The target is a bacterial transcriptional regulator of the PadR family.

Target sequence: MNFKGTLPTLILEALQQEPSHGYRIAQQIKERSQGVLDFKEGTLYPALHKLENEGQVESYDAVESGRQRRYYRITKTGRKTLAKDRAEWHELSRAVTAILGEA

Starting binder: DPVNEDEALEAIDLYYEIWYGVKSGRETPETLAAKERNIAELLPSPASRRWALDYIKAQGNRDLADAFEAFIVNYIEAQ

Predicted structure:
């Protein structure tokens, strides 16, 4: 499985929880996956910017604890995509598990 | 003084934001300058700068690591 192909969905999921800056998004994915999904910034930021160009996330600058940061938030379009991606993943996961057995 | 790893990680994150933001045309002179000052404040000692550089080098992006090292030397340590 090409887990780079799942990264956009995981970004949208992280941002559905709350707006966040890029590094924090990667850390959230790593923490919630128990370290299994450790996306490097060289993979993360291009995916974030692609999602923004497609209208699925939007960015804004804000000050956090006295420091300028670029935040991202999910758009309505992004939420619709996320819902579709989740459904497709659940169906794929069920099918693969039926073949490989439960781990 | 011991390195404040949380502040060093924050500085590293800000530098990644600059690196990718500049490449995609998402930074203004004003936002860039503010972030550069914040990085300098988060890396106040030679030890913290070395720690941050070592962290970045370990990630394997040579161009980014070279750029960060140049930033440390030319912006933070050149006075």

Every structure and outcome here comes from computation, and none has been measured.

What happens when the binder takes E17D, E27F and T31Y together? Its Glu17 forms a salt bridge with target Arg69 and a hydrogen bond to the backbone of target Arg70, its Glu27 pairs with that same Arg70, and its Thr31 only grazes the target. The variant ranks far lower, with no reliable pose, so the starting binder remains the current lead. Disturbing both acids that face these arginines is a plausible cause.

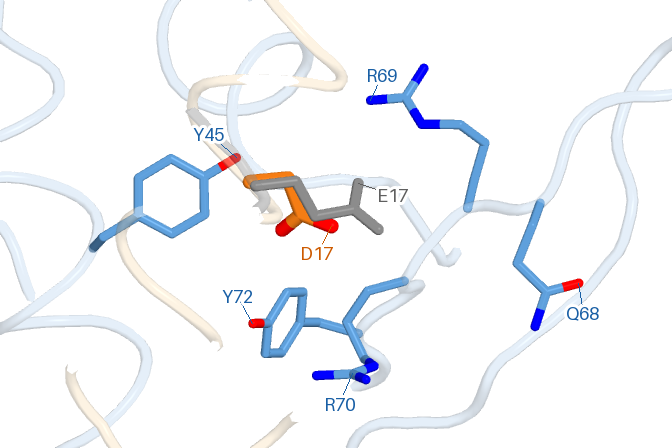
E17D laid onto the starting pose near target Arg69 and Arg70, with the old side chain gray, the new one orange and target residues blue. Throughout, dashed lines are the polar contacts of just the one model drawn; the text follows the consensus of the predictions, so the two can differ.

How about Y16W, E27Q and L42Q? Binder Tyr16 rests against target Glu41 and Tyr45, Glu27 pairs with target Arg70, and Leu42 lies against target Arg67. The calculation strongly disfavors the set and cannot place the binder with confidence. The larger ring, the lost charge or the polar replacement for leucine could each be responsible.

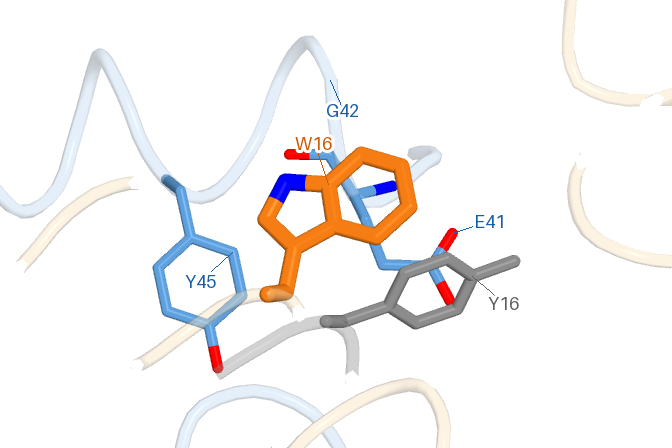
Y16W beside target Glu41, Gly42 and Tyr45.

What do D13L, Y16M and E17D do? Binder Asp13 hydrogen-bonds to target His21 and the Tyr23 backbone and shares target Arg69 with binder Glu17, while Tyr16 meets target Glu41 and Tyr45. The modelled interface deteriorates sharply. No dependable pose remains, and the three changes along this face of the first helix cannot be judged separately.

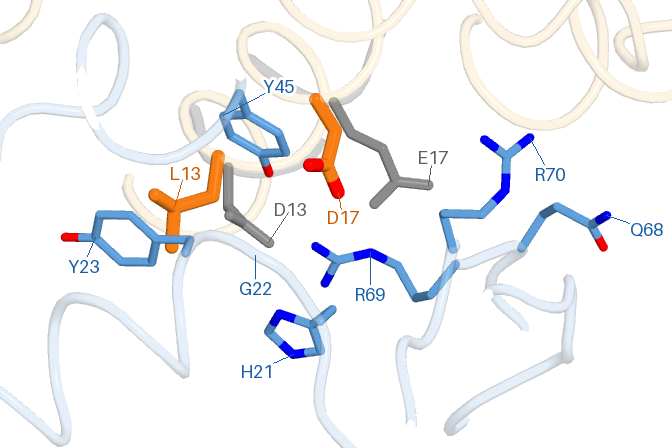
D13L and E17D laid onto the starting pose near target His21, Tyr23, Arg69 and Arg70.

And if D13L comes with E10F and Y55I? Besides Asp13, this replaces binder Glu10, which pairs with target Arg67, and Tyr55, which has no steady contact. The combination is predicted to be very harmful, leaving the binder's position uncertain. Exchanging two acids for hydrophobic groups may suit this arginine-rich surface poorly.

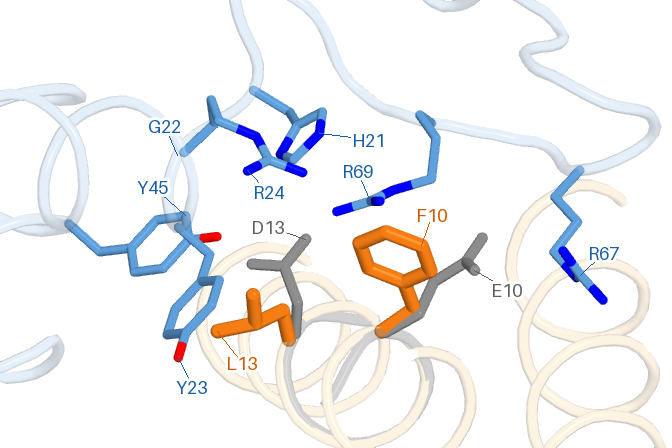
D13L and E10F laid onto the starting pose near target Tyr23, Arg67 and Arg69.

Where do Y20S, N38V and L42W lead? Binder Tyr20 covers target Glu41, Gly42 and Tyr45, while Asn38 and Leu42, on the binder's second helix, touch target Arg67. This variant ranks much lower and has no credible pose. Serine may cover too little, or tryptophan may crowd the arginine.

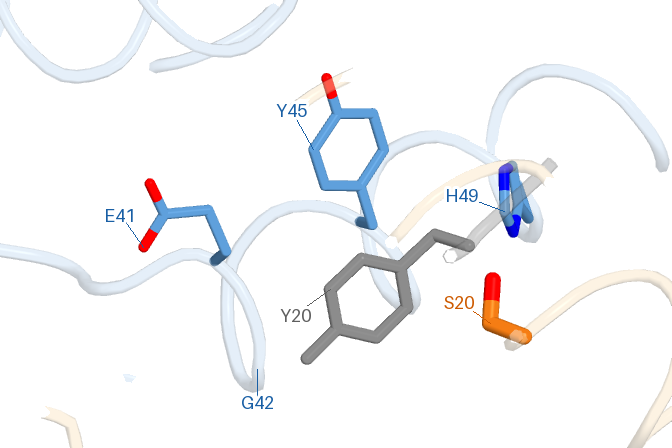
Y20S with target Glu41, Gly42, Tyr45 and His49.

What does E10D do alone, shortening the binder acid that pairs with target Arg67? It is predicted to be harmless but brings no gain, and is not kept. Asp10 scarcely reaches the arginine, which suggests that this salt bridge is dispensable.

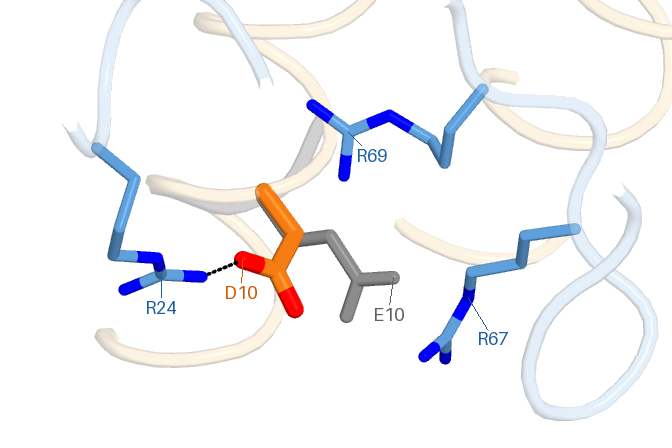
E10D near target Arg24, Arg67 and Arg69.

How does L14Y fare, putting a ring where binder Leu14 leans on target Arg69? The ranking is about level, and leucine stays. The tyrosine keeps that contact and hydrogen-bonds to the backbone of target Gln68, but binder Glu17 and Arg26 lose hydrogen bonds to target Arg70. Gains and losses may cancel.

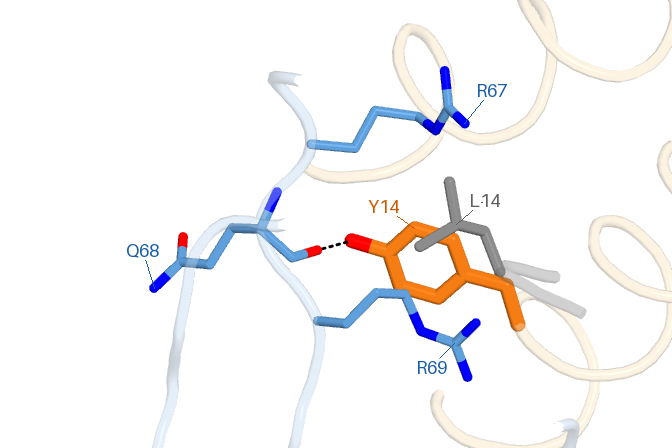
L14Y against target Arg67, Gln68 and Arg69.

What about L14R, Y16R and L42W? Binder Leu14 and Leu42 touch target Arg69 and Arg67 respectively, and Tyr16 touches target Glu41 and Tyr45. The variant is heavily disfavored by the calculation, with no settled pose. Positive charge beside the target's arginines could be repelled, though the bulky tryptophan may also contribute.

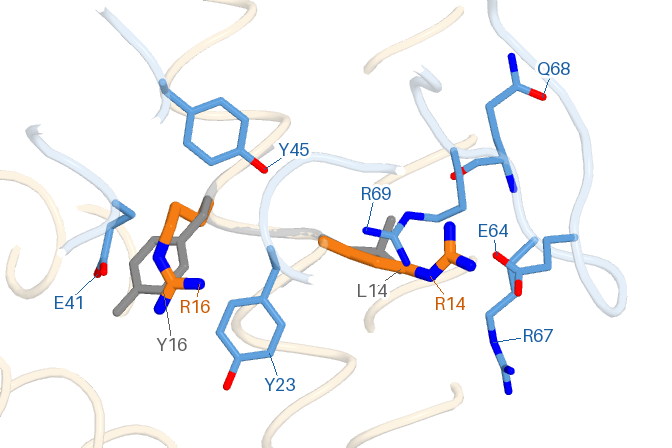
L14R and Y16R laid onto the starting pose near target Glu41, Tyr45, Arg67 and Arg69.

What follows from E17S alone, at the binder glutamate that holds target Arg69 and the Arg70 backbone? The modelled interface deteriorates severely, and no reliable pose is found. Here the loss belongs to one position: serine presumably lacks both the reach and the charge to engage this target strand.

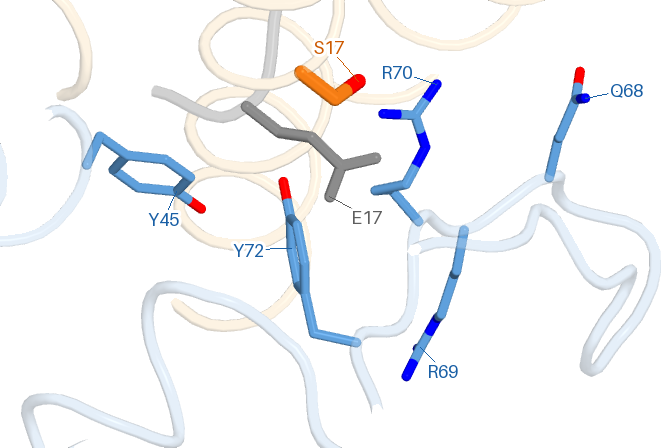
E17S near target Tyr45, Arg69 and Arg70.

How do D13T, L42F and Q59M compare with the current lead? Binder Asp13 contacts target His21, Tyr23 and Arg69, Leu42 touches target Arg67, and Gln59 hydrogen-bonds to target Lys40. They rank far lower, without a trustworthy pose. Threonine's branched side chain often sits poorly in a helix, but nothing singles it out.

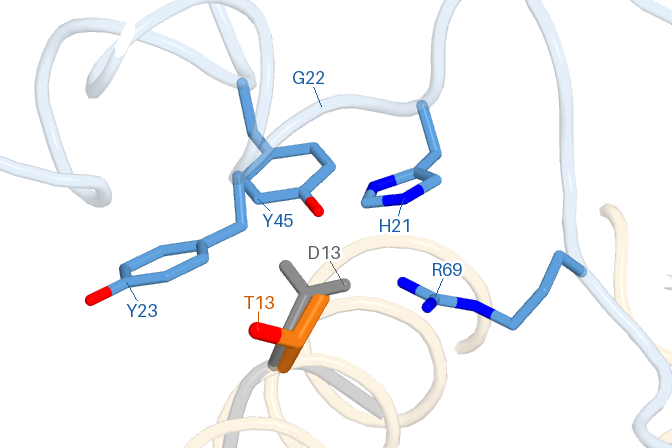
D13T laid onto the starting pose near target His21, Tyr23 and Arg69.

What would you expect of D13F, Y20Q and R26E? Binder Asp13 sits against target Tyr23, Tyr20 against target Gly42 and Tyr45, and the loop residue Arg26 pairs with target Glu52 while also contacting His49, Asn53 and Arg70. The calculation is about indifferent, and the changes are not kept. Phe13 nestles among target Tyr23, Ala26, Leu44, Tyr45 and their neighbors, Gln20 meets target His49, and Glu26 only brushes target Arg70. The new packing may offset the lost salt bridges, which include those of binder Glu17 and Glu27.

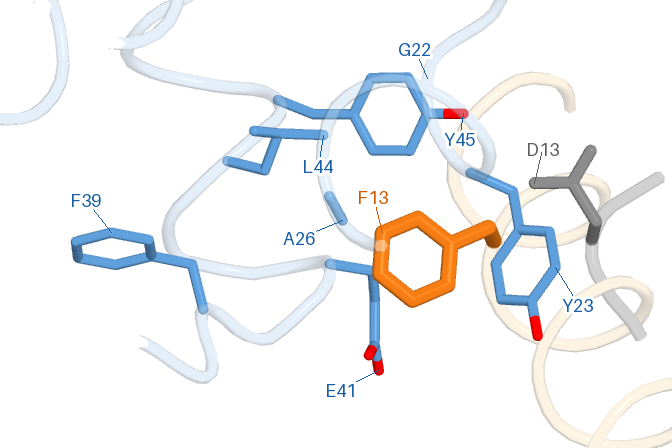
D13F among target Tyr23, Ala26, Glu41, Leu44 and Tyr45.

And R26K alone, which keeps the binder's positive charge opposite target Glu52? This variant ranks far higher and becomes the current lead. Lys26 retains the salt bridge and its backbone hydrogen bond to target Arg70, and now lies against that arginine instead of contacting target His49 and Asn53. Binder Ile12 also gains contact with target Glu41. Perhaps the slimmer side chain lets the first helix seat better, though the contacts hardly explain so large a gain.

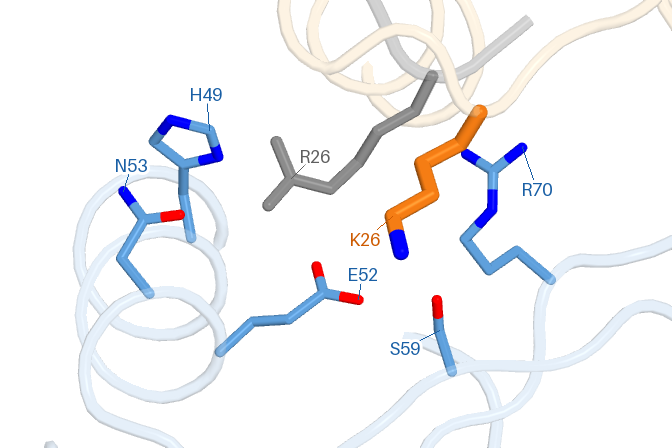
R26K with target His49, Glu52, Asn53 and Arg70.

What comes of adding D1E, L9I and I12V? Binder Asp1 has no steady contact, Leu9 grazes target Tyr23 and Glu41, and Ile12 rests on that glutamate. The set is predicted to be neutral and is not carried forward. Ile9 settles against target Tyr23 and Val12 still reaches target Glu41, so these conservative changes seem to preserve the fit.

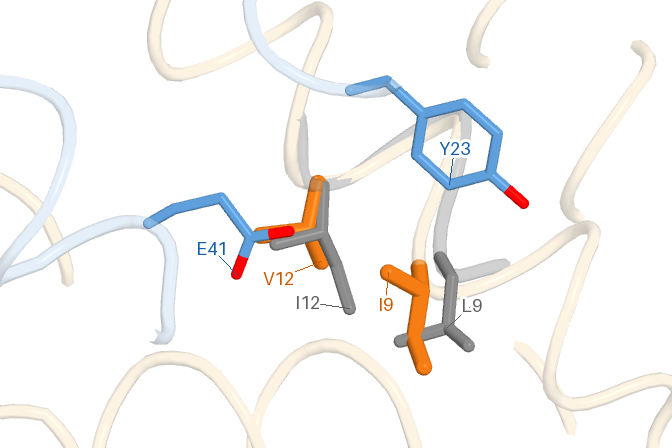
L9I and I12V beside target Tyr23 and Glu41.

How do E17D, K35F and Y55H perform? Binder Glu17 holds target Arg69 and Arg70, Lys35 pairs with target Asp61, and in the current lead Tyr55 hydrogen-bonds to target Glu41. The calculation strongly disfavors them and gives no dependable pose. Aspartate may be too short at position 17, although it again comes with other changes.

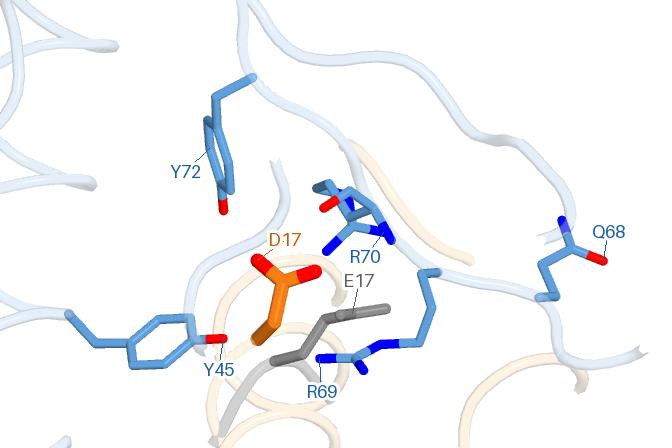
E17D laid onto the current lead's pose near target Tyr45, Arg69 and Arg70.

What of Y20H, K35T and L42D? Binder Tyr20 now lies across target Tyr45, Pro46 and His49, Lys35 meets target Asp61 and Gln68, and Leu42 touches target Arg67. The modelled interface deteriorates greatly, and the binder cannot be placed reliably. Any attraction between the new aspartate and the arginine apparently fails to repay the packing and salt bridge given up.

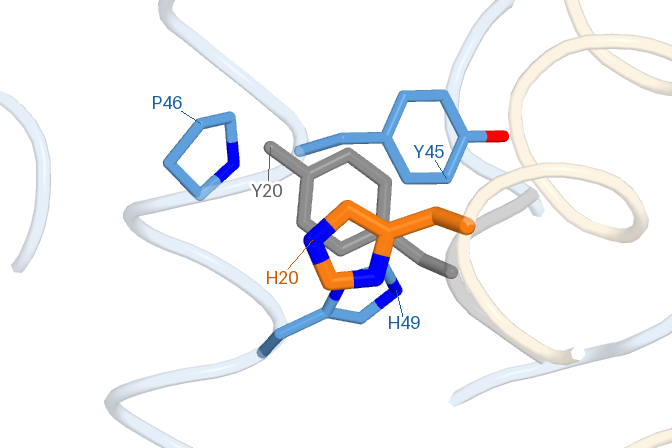
Y20H beside target Tyr45, Pro46 and His49.

What if E27R reverses the charge of the binder loop residue paired with target Arg70? This single change is predicted to be very harmful. No convincing pose survives, most likely because an attraction has become a repulsion between two arginines.

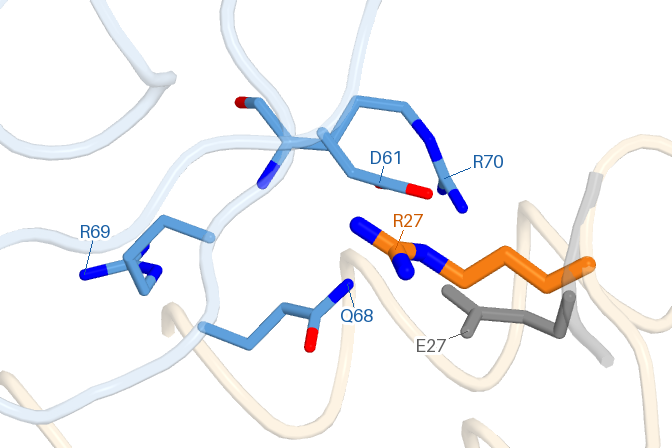
E27R laid onto the current lead's pose near target Asp61 and Arg70.

Where do L9I, D13Q and V22L land? Binder Leu9 only skims the target and Val22 has no steady contact, while Asp13 bonds to target Tyr23, Tyr45 and Arg69 and sits close to target Glu41. The variant ranks higher, and all three changes join R26K in the current lead. Gln13 lies against target Tyr23 and hydrogen-bonds to Glu41, whereas binder Ile9 and Leu22 make little or no contact. Replacing repulsion between acids with a hydrogen bond is a likely reason, though D13Q is not tested alone.

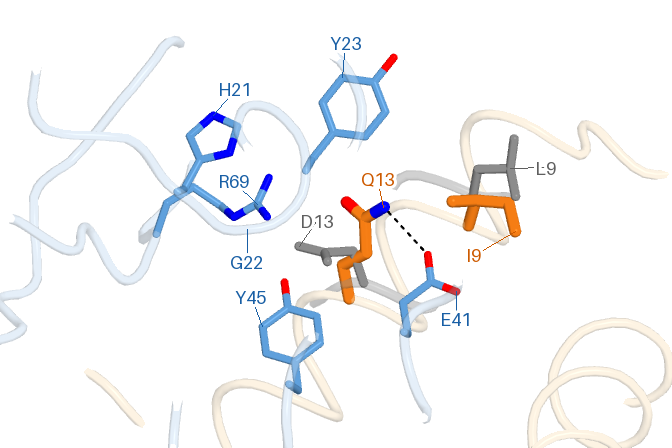
D13Q and L9I near target Tyr23, Glu41, Tyr45 and Arg69.

What is the effect of I9N, E17R and Y55N? Binder Ile9 brushes target Glu41, Tyr55 hydrogen-bonds to it, and Glu17 engages target Tyr45, Arg69 and Arg70. The result ranks far below the current lead, with no reliable pose. An arginine facing target Arg69 is the natural suspect, given E17S, but the other changes may add to the loss.

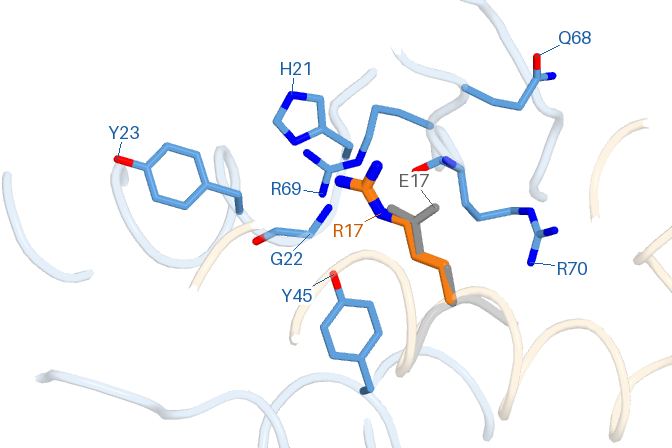
E17R laid onto the current lead's pose near target Tyr45, Arg69 and Arg70.

How does K35L do, given that binder Lys35 pairs with target Asp61, rests on Gln68 and lies near the positive Arg70? It is strongly disfavored by the calculation. Leu35 still touches target Gln68, but the salt bridge is gone and binder Glu17 loses some contact with target Arg69 and Arg70. The ion pair seems to be worth more than relief from the nearby like charge.

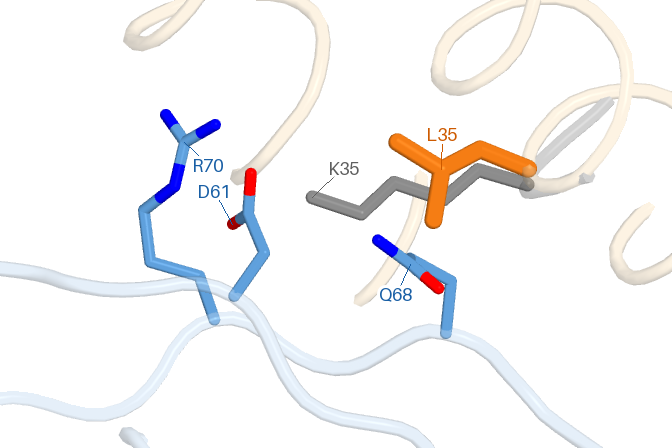
K35L with target Asp61, Gln68 and Arg70.

The best design overall carries L9I, D13Q, V22L and R26K, has a confidently predicted interface, and ranks far above the start.

Final binder: DPVNEDEAIEAIQLYYEIWYGLKSGKETPETLAAKERNIAELLPSPASRRWALDYIKAQGNRDLADAFEAFIVNYIEAQ

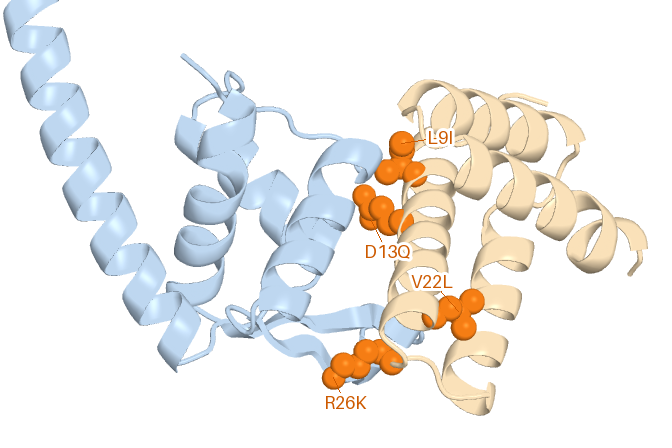
The whole final complex, with the target pale blue, the binder pale orange and the side chains that differ from the start as orange spheres.

So what does this target want from a binder? The predictions favor charges matched to its strands and a nearby helix: glutamate at binder position 17 for target Arg69 and the Arg70 backbone, glutamate at 27 for target Arg70, lysine at 35 for target Asp61, and lysine over arginine at 26 for target Glu52. Each preference is supported by a single change.

Less certainly, because the evidence comes from combined changes, they favor a neutral glutamine at 13 beside target Glu41, tyrosines at 16 and 20 around target Tyr45, tyrosine at 55 by target Glu41, and leucine at 42 against target Arg67. Binder position 10 tolerates aspartate, and 14 tolerates tyrosine. What the predictions most clearly argue against is trading binder Glu17 for a small neutral residue, putting a positive charge at 27, or replacing Lys35 with a hydrophobic side chain.